# Editing a nanobody against LYR motif-containing protein 9

The target is LYR motif-containing protein 9 from Echeneis naucrates, or possibly one domain of it. Its binding site is largely helical, mixing aromatic and aliphatic side chains with charged ones.

Target sequence: MSPLAGAQLIHTPVQLYRYLLRCCKLLPTPAMQHHYRHAIRQGYRSHSDEDDPERIQMIIQRAITDADWILDKVRMTSI

The binder is a nanobody, starting from this sequence: QVQLVESGGGLVQAGGSLRLSCAASGRTYEILPAGWFRQAPGKERDIVAAILSYNGGTYYADSVKGRFTISRDNAKNTVYLQMNSLKPEDTAVYYCNARLISYVTGETVDSWGQGTQVTVSS

Here is the predicted structure of the unmutated complex.
């Protein structure tokens, strides 16, 4: 399964937030979508005071990697 | 080549506890998202628990909620599954999967462990 289109174009926290919400909508159940949406908001708050450009890009890469992994592995299992 | 190495499986009586570990070999990769999966004979491999790198978020299958806890130790580059109140139906081969990132190149790789047997007797 390929990741969602546009992942390689993500460079800012706002672009990341939009991408993660798109990934969230692909989860199989409303409960999973609600849980992941909450987790996205918590992650955004926990990193909100980061101002080092290199760290911001690392955080973005981690978030994309998480989302792509979740979508890939959810397909492999019955939920 | 990076490999995930699982340990901690074994035979235990119902009601007992085990702690599984999943560590990356080598020092140039960091474990990002990771999860534990299990497969009993004749069954499909199912997700048991997952832990994310961005926000530390966790997920548990309904059958293990309240009994299993996934965690990570970044200093040891290791992911754990603490399994309490074990039941015979938890008997399976447990696999770790993770996406790892190279500290050197920034590239990611998906890796499975070899599996570790957990057997819960009544």
């Amino acid at each position: 399964m390929s990741p969602l289109a546009g992942a390689q174009l993500i460079h800012t926290p706002v672009q990341l937030y939009r991408y993660l919400l798109r990934c969230c909508k692909l989860l199989p159940t409303p409960a999973m979508q609600h849980h992941y949406r909450h987790a996205i908001r918590q992650g955004y708050r926990s990193h909100s005071d980061e101002d080092d450009p290199e760290r911001i890009q690392m955080i973005i890469q981690r978030a994309i990697t998480d989302a792509d992994w979740i979508l890939d592995k959810v397909r492999m299992t019955s939920i | 080549q990076v490999q995930l190495v699982e340990s901690g499986g074994g035979l235990v009586q119902a009601g007992g506890s085990l702690r599984l570990s999943c560590a990356a070999s080598g020092r140039t990769y960091e474990i990002l998202p990771a999860g534990w999966f299990r497969q009993a004979p004749g069954k499909e491999r199912d997700i048991v628990a997952a832990i994310l790198s961005y926000n530390g978020g966790t997920y548990y299958a309904d059958s293990v909620k309240g009994r299993f806890t996934i965690s990570r130790d970044n200093a040891k580059n290791t992911v754990y599954l603490q399994m309490n109140s074990l039941k015979p139906e938890d008997t399976a081969v447990y696999y770790c999967n993770a996406r790892l990132i190279s500290y050197v190149t920034g590239e990611t790789v998906d890796s499975w462990g070899q599996g570790t047997q957990v057997t819960v007797s009544s």

Numbering runs sequentially along each chain, without an antibody scheme. All structures and binding outcomes here come from computation, not measurement. Each candidate edits the parent sequence, meaning the best binder so far, and is compared with it.

## 1. Glu30Arg and Ser53His

In the binder, Glu30 of CDR1 forms a salt bridge with target Arg62, and Ser53 of CDR2 hydrogen-bonds to target Asp66. With these edits, the binder is predicted to bind less avidly, so the parent sequence stays.

His53 rests against Arg62, keeping only the backbone bond to Asp66. Arg30 puts positive charge beside Arg62, and trading attraction for repulsion plausibly contributes.

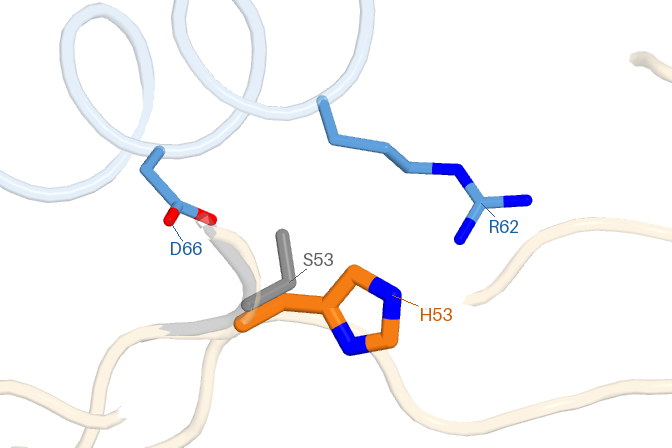
Ser53His beside target Arg62 and Asp66, with the old side chain gray, the new one orange and target residues blue. Only one of the repeated predictions is pictured each time, with dashes for its possible hydrogen bonds; a bond that most other predictions lack is treated as absent in the text.

## 2. Ser53Lys and Tyr54Phe

Binder Ser53 bonds to target Asp66. Its neighbor Tyr54 lies against target Gly43, His47, Ile59 and Ala63 and hydrogen-bonds to the Tyr44 backbone. The complex is predicted to bind more tightly, and both edits are kept.

Phe54 adds packing with Tyr44 and retains backbone bonds to His47 and Asp66. Lys53 leans on Arg62 despite their like charges. The pocket may prefer a nonpolar ring, though either edit could be responsible.

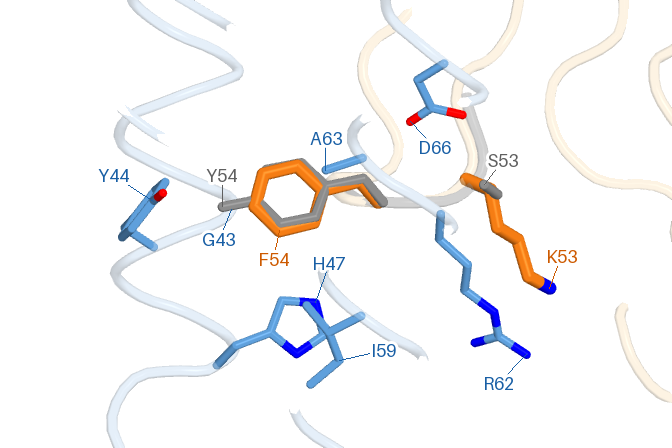
Ser53Lys and Tyr54Phe with target Gly43, Tyr44, His47, Ile59, Arg62, Ala63 and Asp66.

## 3. Pro33Leu and Arg99Leu

Binder Pro33 (CDR1) and Arg99 (CDR3) both touch target Thr65 and Trp69. Pro33 also meets Asp66, while Arg99 pairs with Asp72. The modelled interface binds far worse, and the edits are dropped.

No reliable pose emerges. Losing proline's rigidity or the charge at 99 could be the cause.

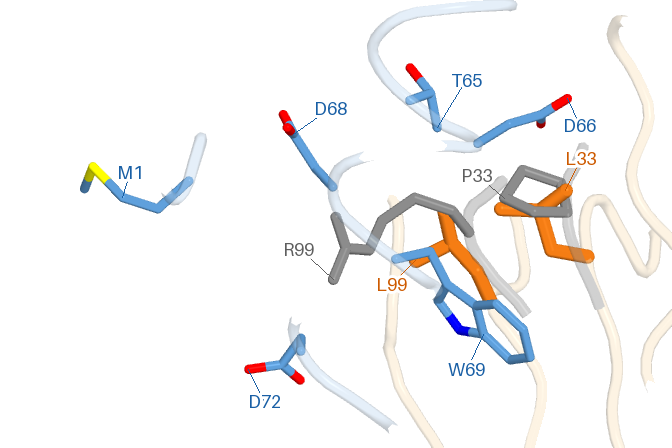
Pro33Leu and Arg99Leu near target Thr65, Asp66, Trp69 and Asp72.

## 4. Leu52Ile and Asn97Asp

Binder Leu52 (CDR2) sits against target Tyr36, Asp66 and Trp69, and Asn97 (CDR3) hydrogen-bonds to target Trp69 and Lys73. This variant loses much of its predicted affinity and is set aside.

Its placement is uncertain, so contacts offer no explanation. Both edits preserve size, but one moves a branch point and the other adds charge.

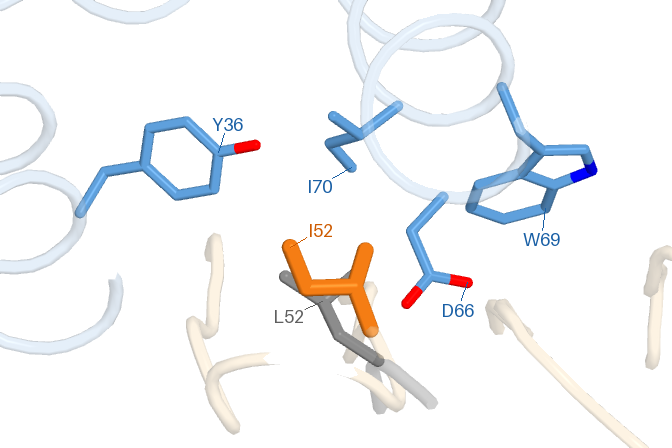
Leu52Ile with target Tyr36, Asp66, Trp69 and Ile70.

## 5. Gly35Ser and Tyr59Trp

Binder Gly35 (CDR1) grazes target Trp69, and Tyr59 (CDR2) rests on target His35. I'd call this pair a heavy loser for predicted binding, and the parent sequence stands.

Trp59 finds no stable partner. Ser35 presses on Trp69, while binder Phe37 and Asn97 lose their contacts with that ring, suggesting that a side chain at 35 crowds it.

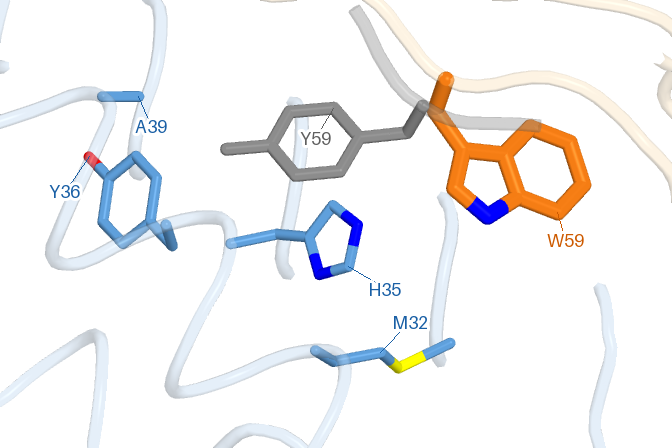
Tyr59Trp near target Met32, His35, Tyr36 and Ala39.

## 6. Ala50Leu and Phe54Val

In the binder's CDR2, Ala50 touches target Trp69 and Phe54 occupies the pocket by target Tyr44 and His47. Predicted affinity is roughly retained, and the parent sequence is unchanged.

Val54 packs only against Arg62 and Ala63, while Leu50 reaches Ile70 as well as Trp69. A gain at one position may offset a loss at the other.

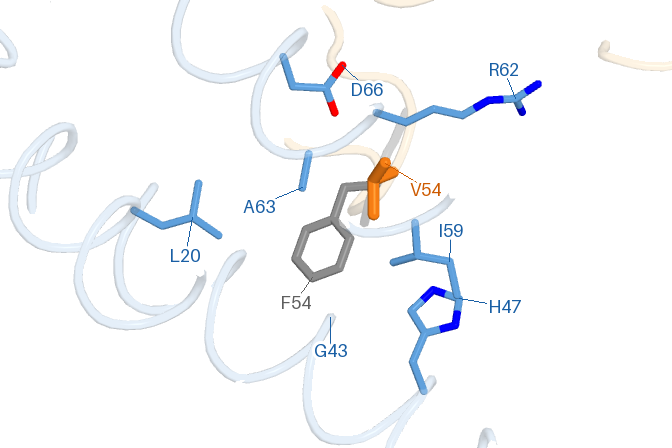
Phe54Val with target Gly43, His47, Ile59, Arg62, Ala63 and Asp66.

## 7. Asn97Asp and Thr108Ser

Binder Asn97 bonds to target Trp69 and Lys73, whereas Thr108 (CDR3) has no lasting target contact. With these edits, the binder is expected to bind far less avidly, so neither is kept.

Asp97 forms a salt bridge with Lys73 but loses the Trp69 bond, and Ser108 remains unengaged. The new charge pair seems a poor substitute for the neutral amide's bonds.

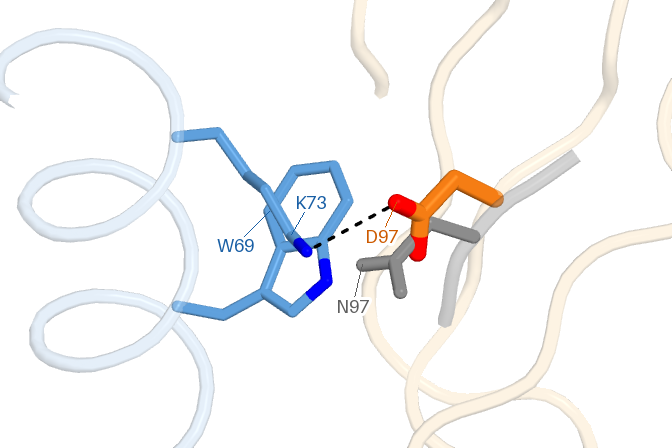
Asn97Asp with target Trp69 and Lys73.

## 8. Asn55Phe and Asn97Tyr

Binder Asn55 (CDR2) hydrogen-bonds to the backbone of target Ala39, and Asn97 links target Trp69 and Lys73. The complex is computed to bind much less tightly than the parent sequence's, and the candidate is discarded.

The binder has no dependable position. Either bulky ring could disrupt a spot that suited a small polar side chain.

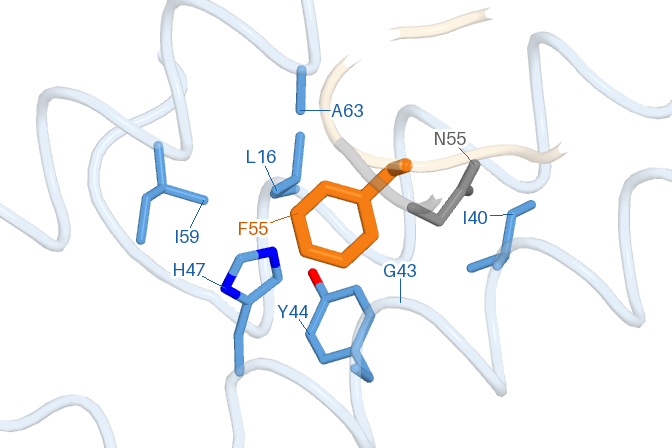
Asn55Phe near target Ile40, Gly43, Tyr44 and His47.

## 9. Asn97Arg and Thr108Asn

Again the binder's Asn97, bonded to target Trp69 and Lys73, changes together with the unengaged Thr108. The predicted interface binds far worse, leaving the parent sequence in place.

No trustworthy pose results. Arginine would bring bulk and positive charge beside Lys73, and every replacement of Asn97 so far accompanies a large loss.

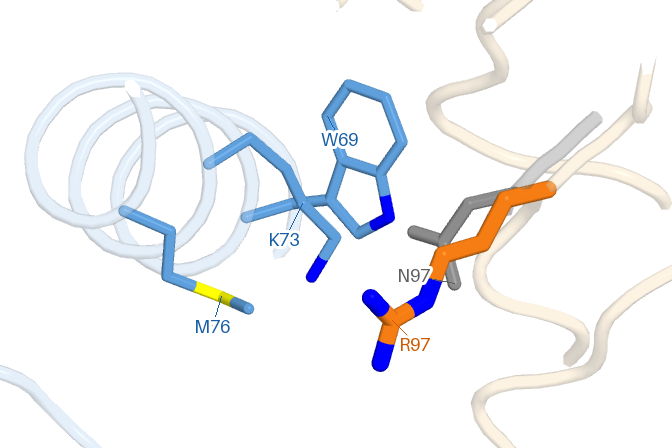
Asn97Arg near target Trp69, Lys73 and Met76.

## 10. Leu32Lys and Gly35Trp

In the binder's CDR1, Leu32 touches target Thr65 and Gly35 just brushes target Trp69. The variant's predicted affinity falls sharply, and the edits are dropped.

The complex cannot be placed with confidence. Crowding at 35 would fit candidate 5, although Lys32 may contribute.

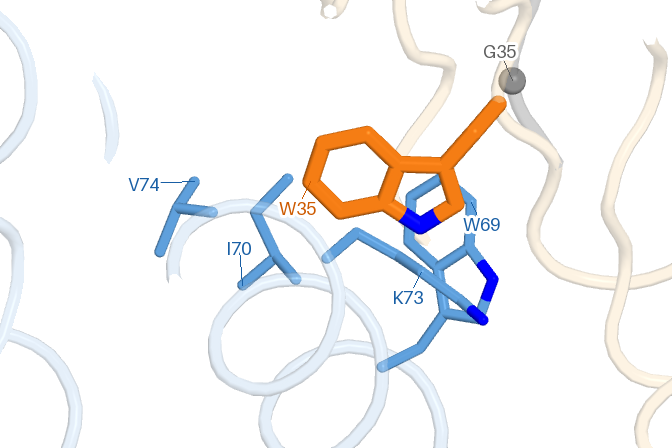
Gly35Trp laid onto the parent sequence's pose, with target Trp69, Ile70, Lys73 and Val74.

## 11. Asn55Asp and Tyr59Trp

Binder Asn55 bonds to the target's Ala39 backbone, and Tyr59 lies on target His35. I'd call this pair a predicted winner, and it becomes the parent sequence.

Trp59 spreads across target Met32, His35, Tyr36 and Ile79. Asp55 loses the hydrogen bond and sits near the like-charged Asp66, but touches Ala39 and Gln42. The larger ring's coverage is the likelier benefit, which casts further suspicion on Ser35 in candidate 5.

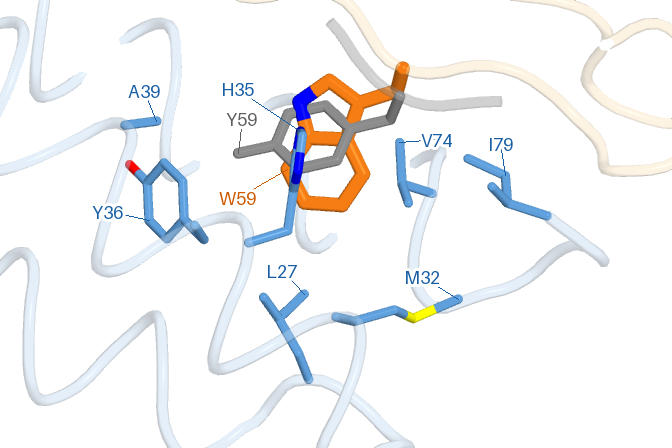
Tyr59Trp with target Leu27, Met32, His35, Tyr36 and Ile79.

## 12. Leu32His and Lys53Glu

Binder Leu32 contacts target Thr65, while Lys53 lies along target Arg62. Predicted affinity is diminished versus the parent sequence, which stays.

Glu53 gains a salt bridge with Arg62, and His32 shifts from Thr65 to that same arginine. Lost packing on Thr65 may outweigh the charge pairing, but the effects cannot be separated.

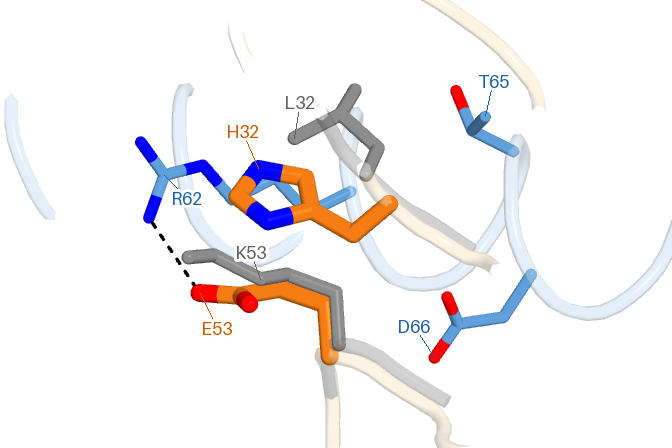
Leu32His and Lys53Glu with target Arg62, Thr65 and Asp66.

## 13. Arg99Lys and Tyr103Lys

Binder Arg99 packs against target Thr65 and Trp69, pairs with Asp72 and lies near the like-charged Lys73. Tyr103 (CDR3) has no regular partner. With these edits, the binder is predicted to bind more avidly, and both carry forward.

Lys99 keeps the packing but is no longer close to either charge, and Lys103 stays unengaged. Relief of repulsion may help, and the Asp72 bridge appears dispensable.

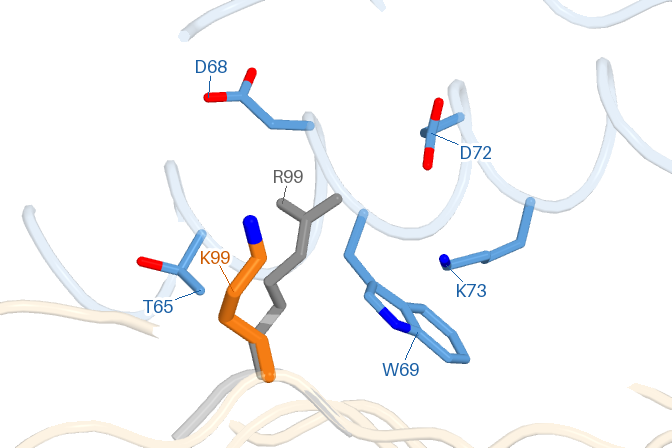
Arg99Lys with target Thr65, Trp69, Asp72 and Lys73.

## 14. Gly57Ser, Thr58Ser and Ile101Leu

Binder Thr58 (CDR2) makes a backbone hydrogen bond to target His35. Neither Gly57 (CDR2) nor Ile101 (CDR3) touches the target consistently. The modelled complex binds more tightly, and all three edits join the parent sequence.

Ser58 keeps the bond, Ser57 skims His35 and Ala39, and Leu101 remains free. Binder Asp46 now meets target Thr77. These small changes do not clearly explain the gain.

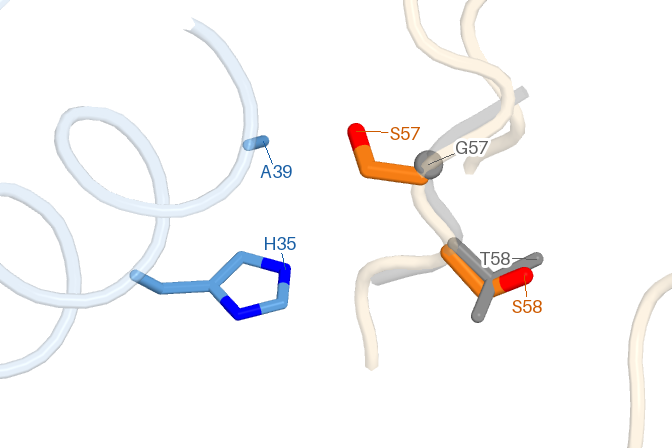
Gly57Ser and Thr58Ser with target His35 and Ala39.

## 15. Pro33Ala and Trp59Tyr

Binder Pro33 sits on target Thr65, Asp66 and Trp69, while Trp59 now covers target Leu27, Met32, His35, Tyr36 and Ile70. The computed interface binds far worse, and the edits are not kept.

No convincing pose is found. Both edits shrink a well-packed side chain, so either could be responsible.

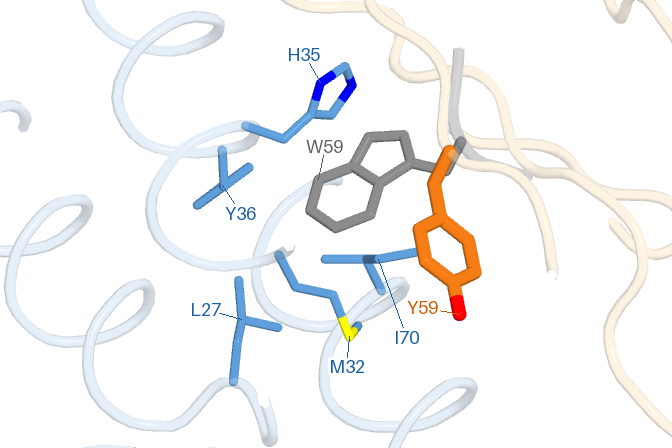
Trp59Tyr near target Leu27, Met32, His35, Tyr36 and Ile70.

## 16. Phe54Tyr and Trp59Tyr

Binder Phe54 fills the pocket by target Tyr44 and His47, and Trp59 spans the patch around target Met32. This variant loses a great deal of predicted affinity and is discarded.

Tyr59 touches only Met32. Tyr54 bonds to the Gly43 backbone but loses the Tyr44 packing and the His47 hydrogen bond. A poorer fit at both sites is a plausible cause.

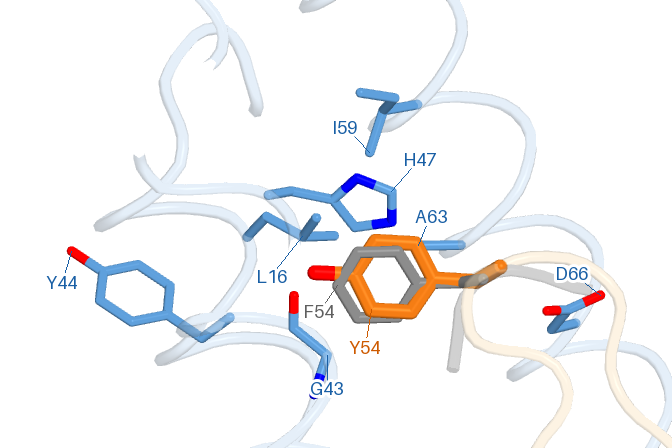
Phe54Tyr with target Gly43, Tyr44, His47, Ile59, Ala63 and Asp66.

## 17. Phe54Tyr and Asp55Asn

Binder Phe54 occupies that same pocket, and Asp55 touches target Ala39 near Asp66. I'd call this pair a major loser for predicted binding, so the parent sequence remains.

Tyr54 bonds to the Gly43 and Tyr44 backbones and Asn55 to that of Ala39, but binder Trp59 loses target Leu27 and Tyr36. The added hydrogen bonds apparently fail to repay the lost packing. Together with candidates 2 and 16, this suggests the hydroxyl at 54 is unfavorable.

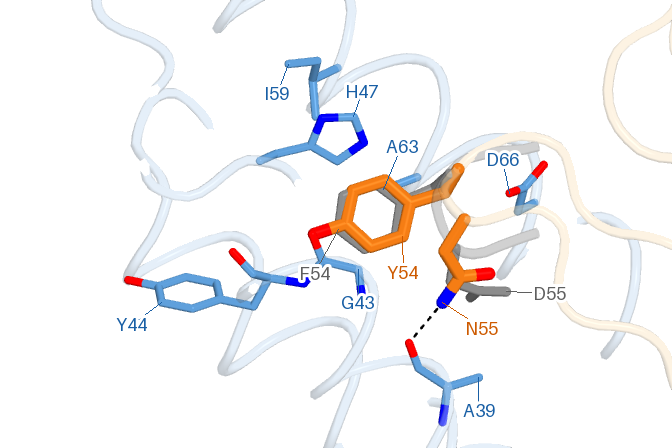
Phe54Tyr and Asp55Asn with target Ala39, Gly43, Tyr44, His47 and Asp66.

## What this target wants

The best design is candidate 14, which combines its edits with those of candidates 2, 11 and 13. Its interface is confidently modelled, and it is predicted to bind far better than the start.

Final sequence: QVQLVESGGGLVQAGGSLRLSCAASGRTYEILPAGWFRQAPGKERDIVAAILKFDGSSWYADSVKGRFTISRDNAKNTVYLQMNSLKPEDTAVYYCNAKLLSKVTGETVDSWGQGTQVTVSS

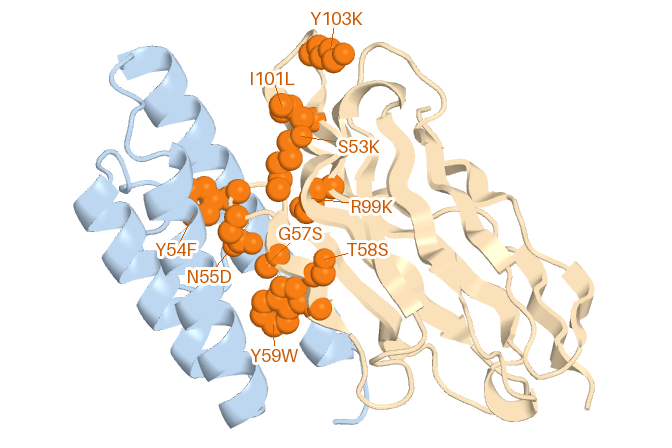
The final complex, with the target pale blue, the binder pale orange and side chains that differ from the start as orange spheres.

The predictions favor nonpolar packing from the binder's CDR2: tryptophan at 59 over the target's Met32 and Tyr36 patch, and phenylalanine at 54 in the Tyr44 and His47 pocket. Valine at 54 is tolerated alongside Leu50. Backbone bonds from binder positions 53, 54 and 58 support this packing.

Around target Trp69, they favor keeping binder Pro33, Phe37 and Leu52, with a space-saving glycine at 35, a neutral asparagine at 97 and lysine at 99. Binder Glu30 and Asp110 supply salt bridges to target Arg62 and Lys73.

Because edits always come in groups, individual credit remains an inference. Still, the predictions argue against adding a side chain at 35, replacing Pro33 or Asn97, restoring tyrosine at 54 or 59, or giving up packing to gain a hydrogen bond or salt bridge.